Scientist: The target is a LytR/AlgR family response regulator transcription factor from Priestia megaterium, possibly just one domain of it.

Target sequence: MSNQTTFIDKEKKLPINNADLKICIKYKGTINIINLNEISYIERVGRKTFIHLSDGNQITCNESLKSLNNILENYGFYRIHQSFIVAIDKIKKVEVDHNGRDYIVNMQSHNSPVWLSKYKYQQLKALLWKNSIFGISMN

The starting design is a 74-residue minibinder: MSIFIELLRQANYYHRRGNTSAYFEVESEIRELFLEENGFEEMTQEIEEEFMEFMDELTEELDELEELEEEEEQ

Predicted starting complex, target first:
Amino acid sequence: MSNQTTFIDKEKKLPINNADLKICIKYKGTINIINLNEISYIERVGRKTFIHLSDGNQITCNESLKSLNNILENYGFYRIHQSFIVAIDKIKKVEVDHNGRDYIVNMQSHNSPVWLSKYKYQQLKALLWKNSIFGISMN
Amino acid sequence: MSIFIELLRQANYYHRRGNTSAYFEVESEIRELFLEENGFEEMTQEIEEEFMEFMDELTEELDELEELEEEEEQ
């Protein structure tokens, strides 16, 4: 009886257009239908989660960041801190604060700094390089 | 565990007030105790993922406690 190895590489994967992808968030009897490309970053403060949109509006929900990260991590979002998830393609810059201890992400269209765990900095940097046309290594 | 809950309450307090420096100081204290309790020498990228899971569980626990406190206060 001969052994046969079969390659299973025929899983169909269609390109996902984030412009058409939506999530539905129910909060206090309201259902918010949000295009993924509208989301800039998500912030957890106490028991409430705030989904910050690129237009400056926000949507409140009770979903945990763990739950949202499980949904969004394959669609260009990255959990940069226990309190924050960001859309990678909407990051404006990454900077280290005055004393070299606080890592900050600035999002496009938002003035508030977003917190970055310093232990996630190298992975975020790698993701930014991978998703850019050109990266310059600096001394 | 009760020390972790008290530290998380402090971290949440500073987060609500936008006091970034105080928040990071409390977070650092939580990390130090997490390392000690689990026998880790220092934070690494791999241990950061474990820490994130721990913080998620701690947050769920605090959320439950705060819900109970609100019910008892009427």
């Amino acid at each position: 009886m001969s052994n046969q190895t079969t390659f299973i590489d025929k899983e169909k994967k269609l390109p996902i257009n984030n412009a058409d992808l939506k999530i539905c968030i129910k909060y206090k009897g309201t259902i918010n239908i949000i295009n993924l490309n509208e989301i800039s970053y998500i912030e957890r403060v106490g028991r409430k989660t705030f989904i910050h949109l690129s237009d400056g509006n926000q949507i409140t929900c009770n979903e945990s960041l763990k739950s949202l990260n499980n949904i969004l991590e394959n669609y260009g979002f990255y959990r940069i801190h226990q309190s924050f998830i960001v859309a990678i393609d909407k990051i404006k810059k990454v900077e280290v604060d005055h004393n070299g201890r606080d890592y900050i992400v600035n999002m496009q269209s938002h003035n508030s700094p977003v917190w970055l765990s310093k232990y996630k900095y190298q992975q975020l940097k790698a993701l930014l390089w991978k998703n850019s046309i050109f990266g310059i290594s600096m001394n | 565990m009760s020390i972790f809950i008290e530290l998380l309450r402090q971290a949440n307090y500073y987060h609500r007030r936008g006091n970034t420096s105080a928040y990071f100081e409390v977070e650092s204290e939580i990390r130090e105790l997490f390392l000690e309790e689990n026998g880790f020498e220092e934070m690494t990228q791999e241990i950061e993922e474990e820490f994130m899971e721990f913080m998620d569980e701690l947050t769920e626990e605090l959320d439950e406690l705060e819900e109970l406190e609100e019910e008892e206060e009427q």

Where does it sit?

Colleague: On a site combining the target's strand residues E43, R44, V45, R79 and H81, loop residues G46, R47, Q82, S83, W115 and S117, and helix residues K66, Y119, K120, Q122 and Q123. All structures and binding outcomes here are computed, not measured. Each variant changes the binder and is compared with the reference, the best design so far.

Scientist: Would A11L/T59R tighten or loosen the grip on the target?

Colleague: Tighten it, by prediction. In the binder's helix 3, T59 only grazes the target's Q82, whereas R59 hydrogen-bonds to Q82 and S83 and lies against the target's R44, despite their like charges. L11, in helix 1, just brushes Q82. Arginine's reach and hydrogen-bond donors may explain the gain, though neither change is tested alone. Both go into the reference.

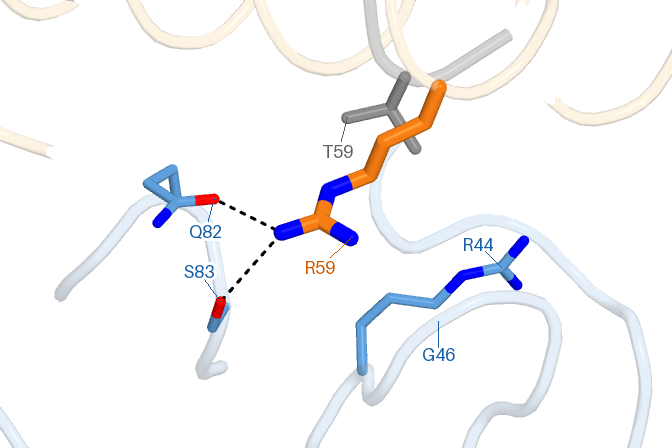
T59R beside target R44, G46, Q82 and S83, with the old side chain gray, the new one orange and target residues blue. These views use one predicted model apiece and draw its polar contacts as dashes; the text counts only contacts that most of the models share.

Scientist: I'm thinking about D56Y/R59Q. Worth it?

Colleague: Probably not; binding is predicted to fall sharply. In helix 3, D56 forms a salt bridge with target R79 and touches target K66, while neutral Y56 meets S64 instead. Q59 settles against target G46, without arginine's hydrogen bonds to Q82 and S83. Either loss could be costly.

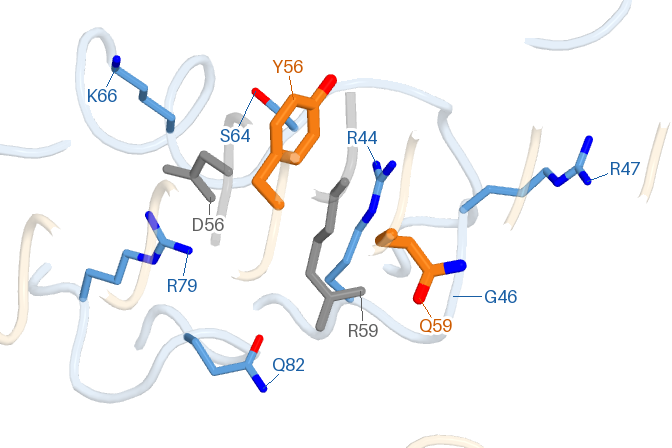
R59Q and D56Y with target R44, G46, R47, S64, K66, R79 and Q82.

Scientist: Does the E48S variant bind more tightly than the reference?

Colleague: No, less tightly in the prediction. E48, in helix 3, hydrogen-bonds to target S117 and rests against Y119 and K120. Serine keeps only the Y119 contact. Glutamate probably supplies both the length to reach S117 and a charge suited to the nearby lysine.

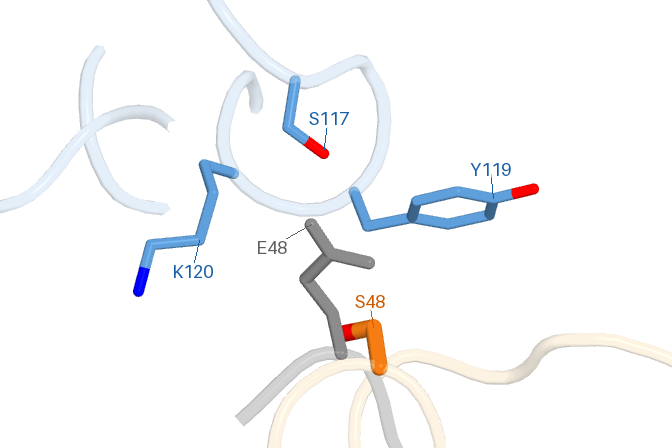
E48S with target S117, Y119 and K120.

Scientist: Will the target be bound less tightly after Q45F/E48F?

Colleague: Yes, that is the prediction. F48 touches target S117, Y119 and K120, but its ring cannot replace glutamate's hydrogen bond. Binder position 45, also in helix 3, only skims the target with either side chain. Bulk seems a poor substitute for polar pairing here.

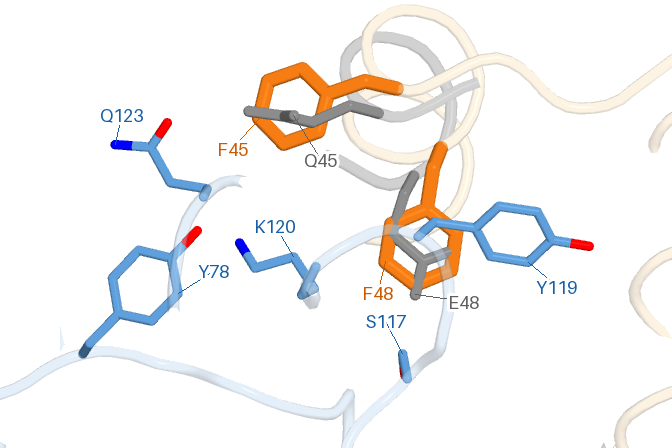
E48F and Q45F with target Y78, S117, Y119, K120 and Q123.

Scientist: Would E48D/E49L strengthen the binder's grip?

Colleague: No, the predicted grip is much weaker. D48 retains the charge but touches only target Y119, apparently too short to reach S117. Next door, L49 gives up E49's salt bridge to target K120. The two changes' contributions cannot be separated.

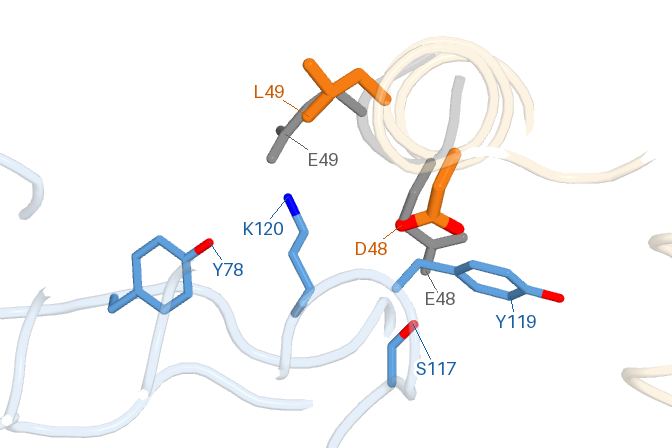
E48D and E49L with target Y78, S117, Y119 and K120.

Scientist: Would E6L tighten or loosen the grip?

Colleague: Neither, likely; predicted binding is about the same. This helix 1 position has no lasting contact with the target as glutamate or leucine, so the reference keeps E6.

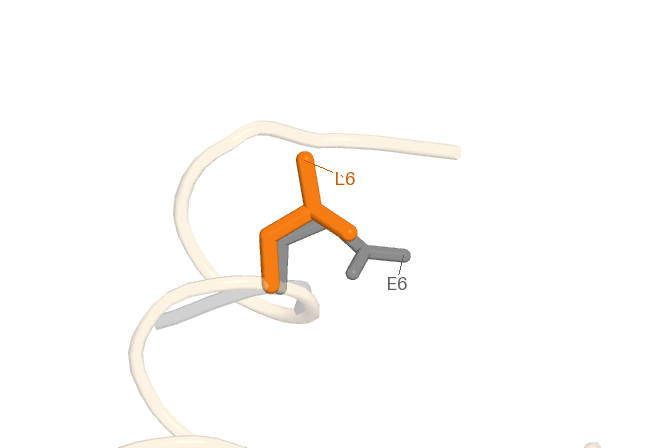
E6L, with no target residue close enough to draw.

Scientist: Is R59Y/E66D worth making?

Colleague: Probably not; a drop in binding is predicted. Y59 lies against target R44 and G46 but lacks the hydrogen bonds to Q82 and S83. Farther along helix 3, shortening E66 to aspartate breaks its salt bridge with target R47. The binder's D63 picks up a bridge to R47, apparently without making up the difference.

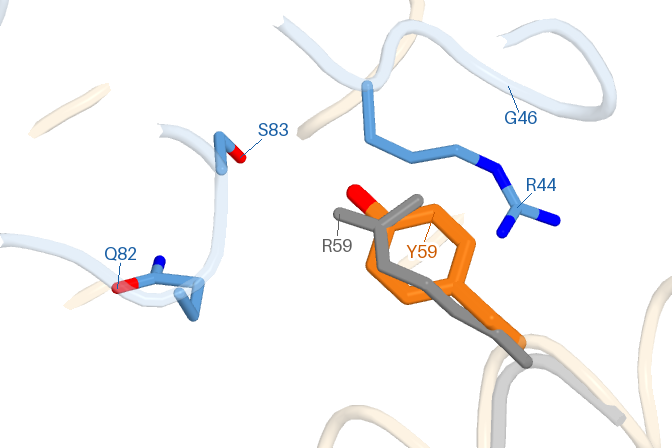
R59Y with target R44, G46, Q82 and S83.

Scientist: Does the M55N variant bind more tightly than the reference?

Colleague: No, about as tightly, as modelled. Methionine and asparagine both touch target Q82 from helix 3, so this contact seems not to need a hydrophobic side chain. The binder's Y23 loses its hydrogen bond to Q82 at no evident cost. M55 stays.

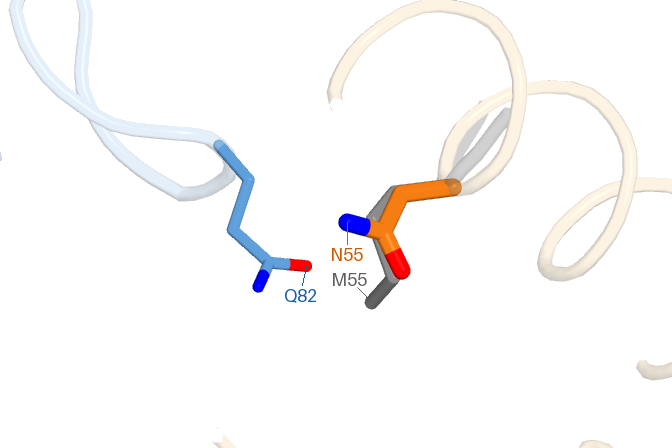
M55N with target Q82.

Scientist: Will the target be bound less tightly after M52I?

Colleague: No, more tightly, the prediction says. In helix 3, M52 touches target R79, H81, Q82 and K120, and I52 keeps all but H81, so the contacts don't explain the gain. Perhaps the stiffer, branched isoleucine fits against those side chains' carbon stems with less flexibility to lose. I52 joins L11 and R59 in the reference.

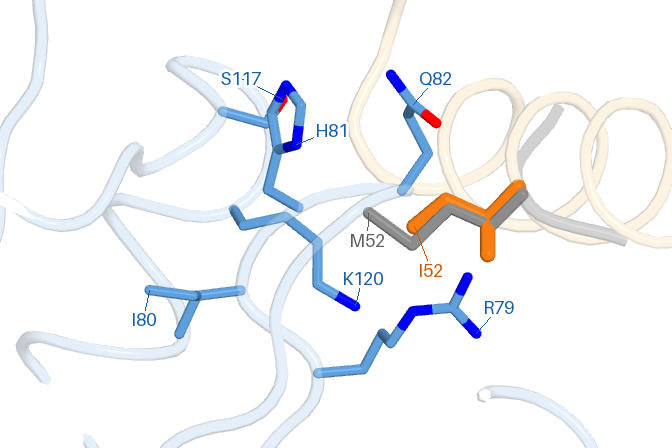
M52I with target R79, I80, H81, Q82, S117 and K120.

Scientist: Would E48R/E67L strengthen the grip?

Colleague: No, it is predicted to weaken it greatly, and the variant has no reliable bound arrangement. In the reference, E48 bonds to target S117 beside K120, and E67, in helix 3, forms a salt bridge with target R47. Putting a positive charge near K120 and removing a negative one near R47 could each be harmful.

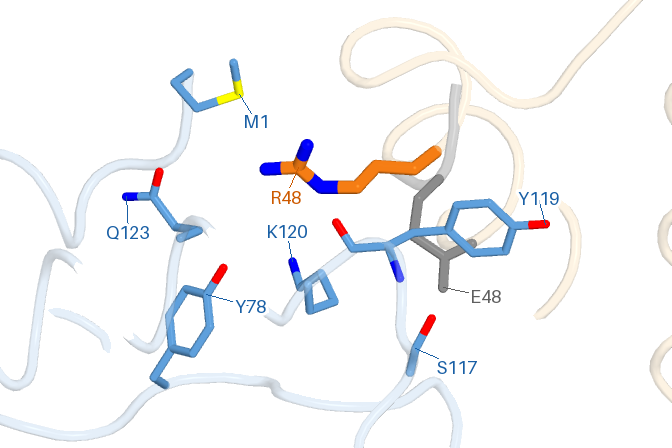
E48R with target M1, Y78, S117, Y119, K120 and Q123.

Scientist: Would Y23T/F24I tighten or loosen the hold?

Colleague: Loosen it, in the model. Both helix 2 rings rest on target W115, and Y23 also touches H81 and hydrogen-bonds to Q82 and S83. T23 retains only W115, while I24 leaves it and grazes target D102. The smaller side chains probably cover this aromatic patch less well.

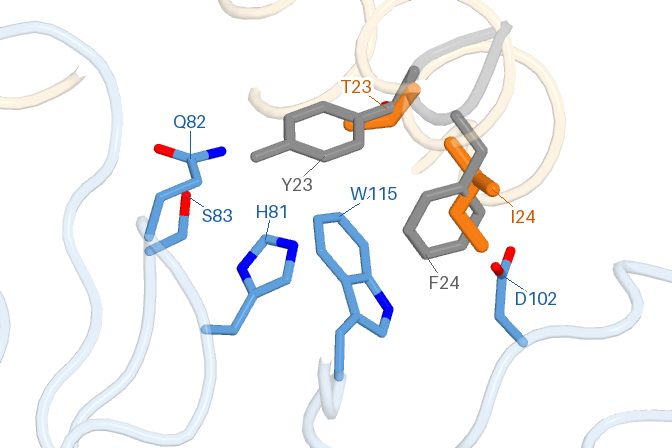
Y23T and F24I with target H81, Q82, S83, D102 and W115.

Scientist: I'm considering I52K/D63R. Worth it?

Colleague: Probably not; predicted binding falls steeply, and the binder cannot be placed with confidence. In the reference, I52 sits among target R79, Q82 and K120, and D63 forms a salt bridge with target R44. Both changes aim positive charges at positive residues, so repulsion is a plausible cause.

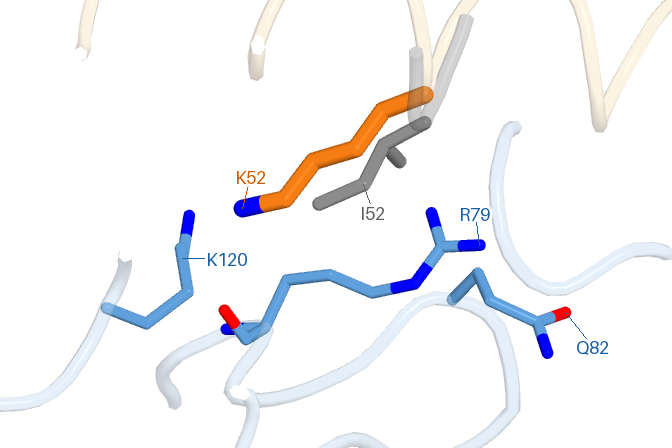
I52K laid onto the earlier design's pose, with target R79, Q82 and K120.

Scientist: Does the N12W/F24I variant bind more tightly than the reference?

Colleague: No, far less tightly by prediction. In helix 1, W12 touches target G46 just as N12 does, while I24 again gives up target W115. Tryptophan may be too bulky for that loop, but the contacts don't account for so large a drop.

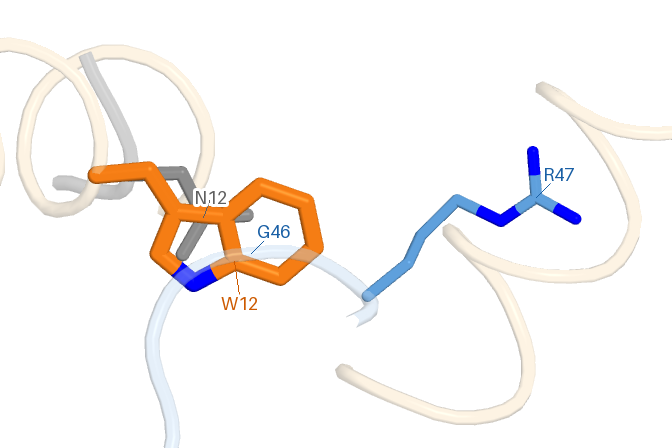
N12W with target G46 and R47.

Scientist: Will the target be bound less tightly after M43R/E66Q?

Colleague: Yes, much less tightly, as computed. In the binder's loop, R43 keeps methionine's contact with target Y119 and adds a hydrogen bond to it. Q66 only brushes target R47, which E66 leans against. Both changes make the binder more positive, which may outweigh the new bond at such a basic site.

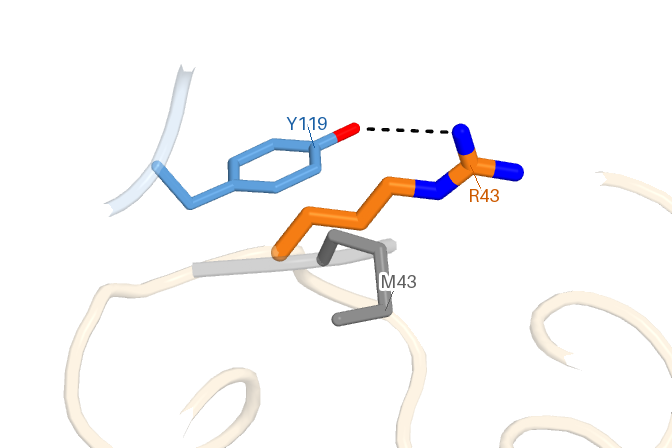
M43R with target Y119.

Scientist: Would H15N strengthen the grip?

Colleague: No, it weakens the predicted grip. From helix 1, H15 hydrogen-bonds to target E43 and lies against V45 and W115. Asparagine keeps only V45. Histidine's ring seems to offer both a well-placed polar nitrogen and a flat face for packing.

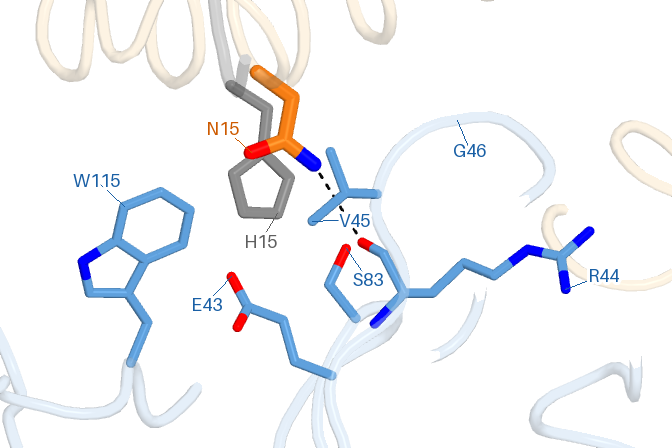
H15N with target E43, R44, V45, G46, S83 and W115.

Scientist: Would H15W/T44L tighten or loosen the grip?

Colleague: Loosen it greatly, by prediction, with no dependable bound structure to inspect. Tryptophan may be too large for histidine's place among target E43, V45 and W115. The binder's loop residue T44 only grazes target Y119 in the reference, but its replacement could contribute too.

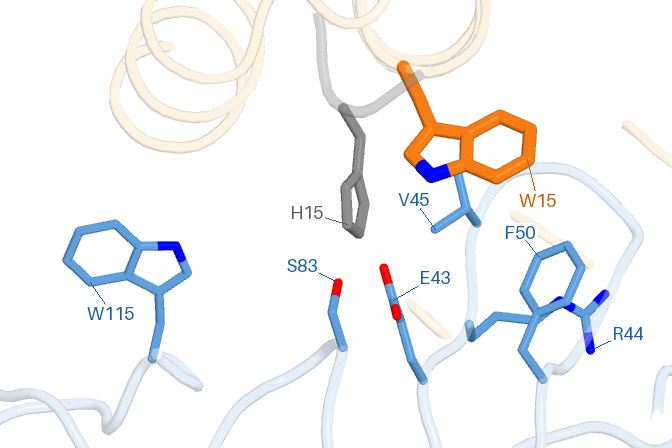
H15W with target E43, R44, V45, F50, S83 and W115.

Scientist: What about R16K/E70D? Worth it?

Colleague: Not for binding; little change is expected. In helix 1, K16 rests on target V45, which R16 only skims. In helix 3, D70 preserves E70's salt bridge to target R47. Both changes conserve charge, which may be why they are tolerated, but neither is carried forward.

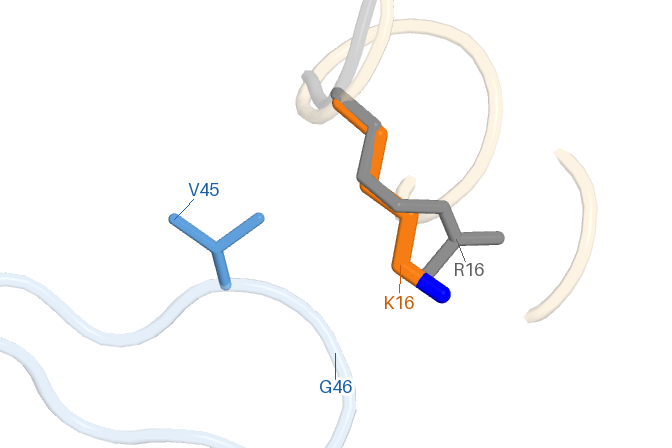
R16K with target V45 and G46.

Scientist: Does the Y23F/M55Q variant bind more tightly than the reference?

Colleague: No, less tightly in the model. F23 still lies against target H81 and W115, but without the hydroxyl it cannot hydrogen-bond to Q82 and S83. Q55 adds a hydrogen bond to Q82, while the binder's R59 loses its bond to S83. Since position 55 tolerates asparagine, the missing hydroxyl is the likelier cause, though it isn't isolated.

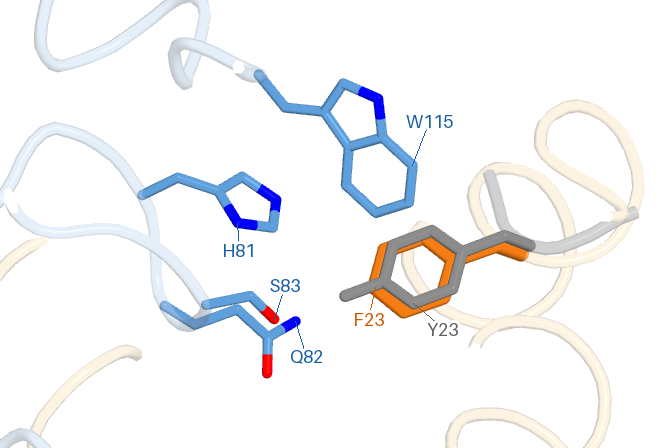
Y23F with target H81, Q82, S83 and W115.

Scientist: Which design comes out best overall?

Colleague: The one carrying A11L/M52I/T59R. It is predicted to bind better than the start, with a confidently modelled interface.

Final sequence: MSIFIELLRQLNYYHRRGNTSAYFEVESEIRELFLEENGFEEMTQEIEEEFIEFMDELREELDELEELEEEEEQ

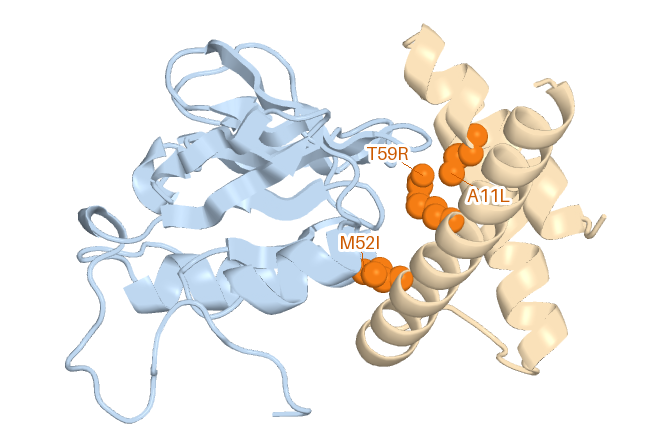
The final complex, with the target pale blue, the binder pale orange and side chains that differ from the start as orange spheres.

Scientist: So what does this target want from a binder?

Colleague: The predictions favor an acidic helix 3 facing the target's basic residues: binder E49 to K120, D56 to R79, D63 to R44, and E67 and E70 to R47, with E66 alongside. Single changes give the clearest support for glutamate at binder position 48, reaching target S117, isoleucine at 52, and histidine at 15, bonding to target E43. Paired changes suggest keeping the binder's Y23 and F24 against target W115, with Y23's hydroxyl and R59 bonding to the target's Q82 and S83. Binder positions 6, 16, 55 and 70 tolerate M55N, E6L and the charge-conserving pair R16K/E70D.

The predictions disfavor shortening E48 or H15, shrinking the helix 2 rings, and variants with tryptophan at 12 or 15. Apart from R59, with its hydrogen bonds, they also argue against adding positive charge opposite this already basic surface.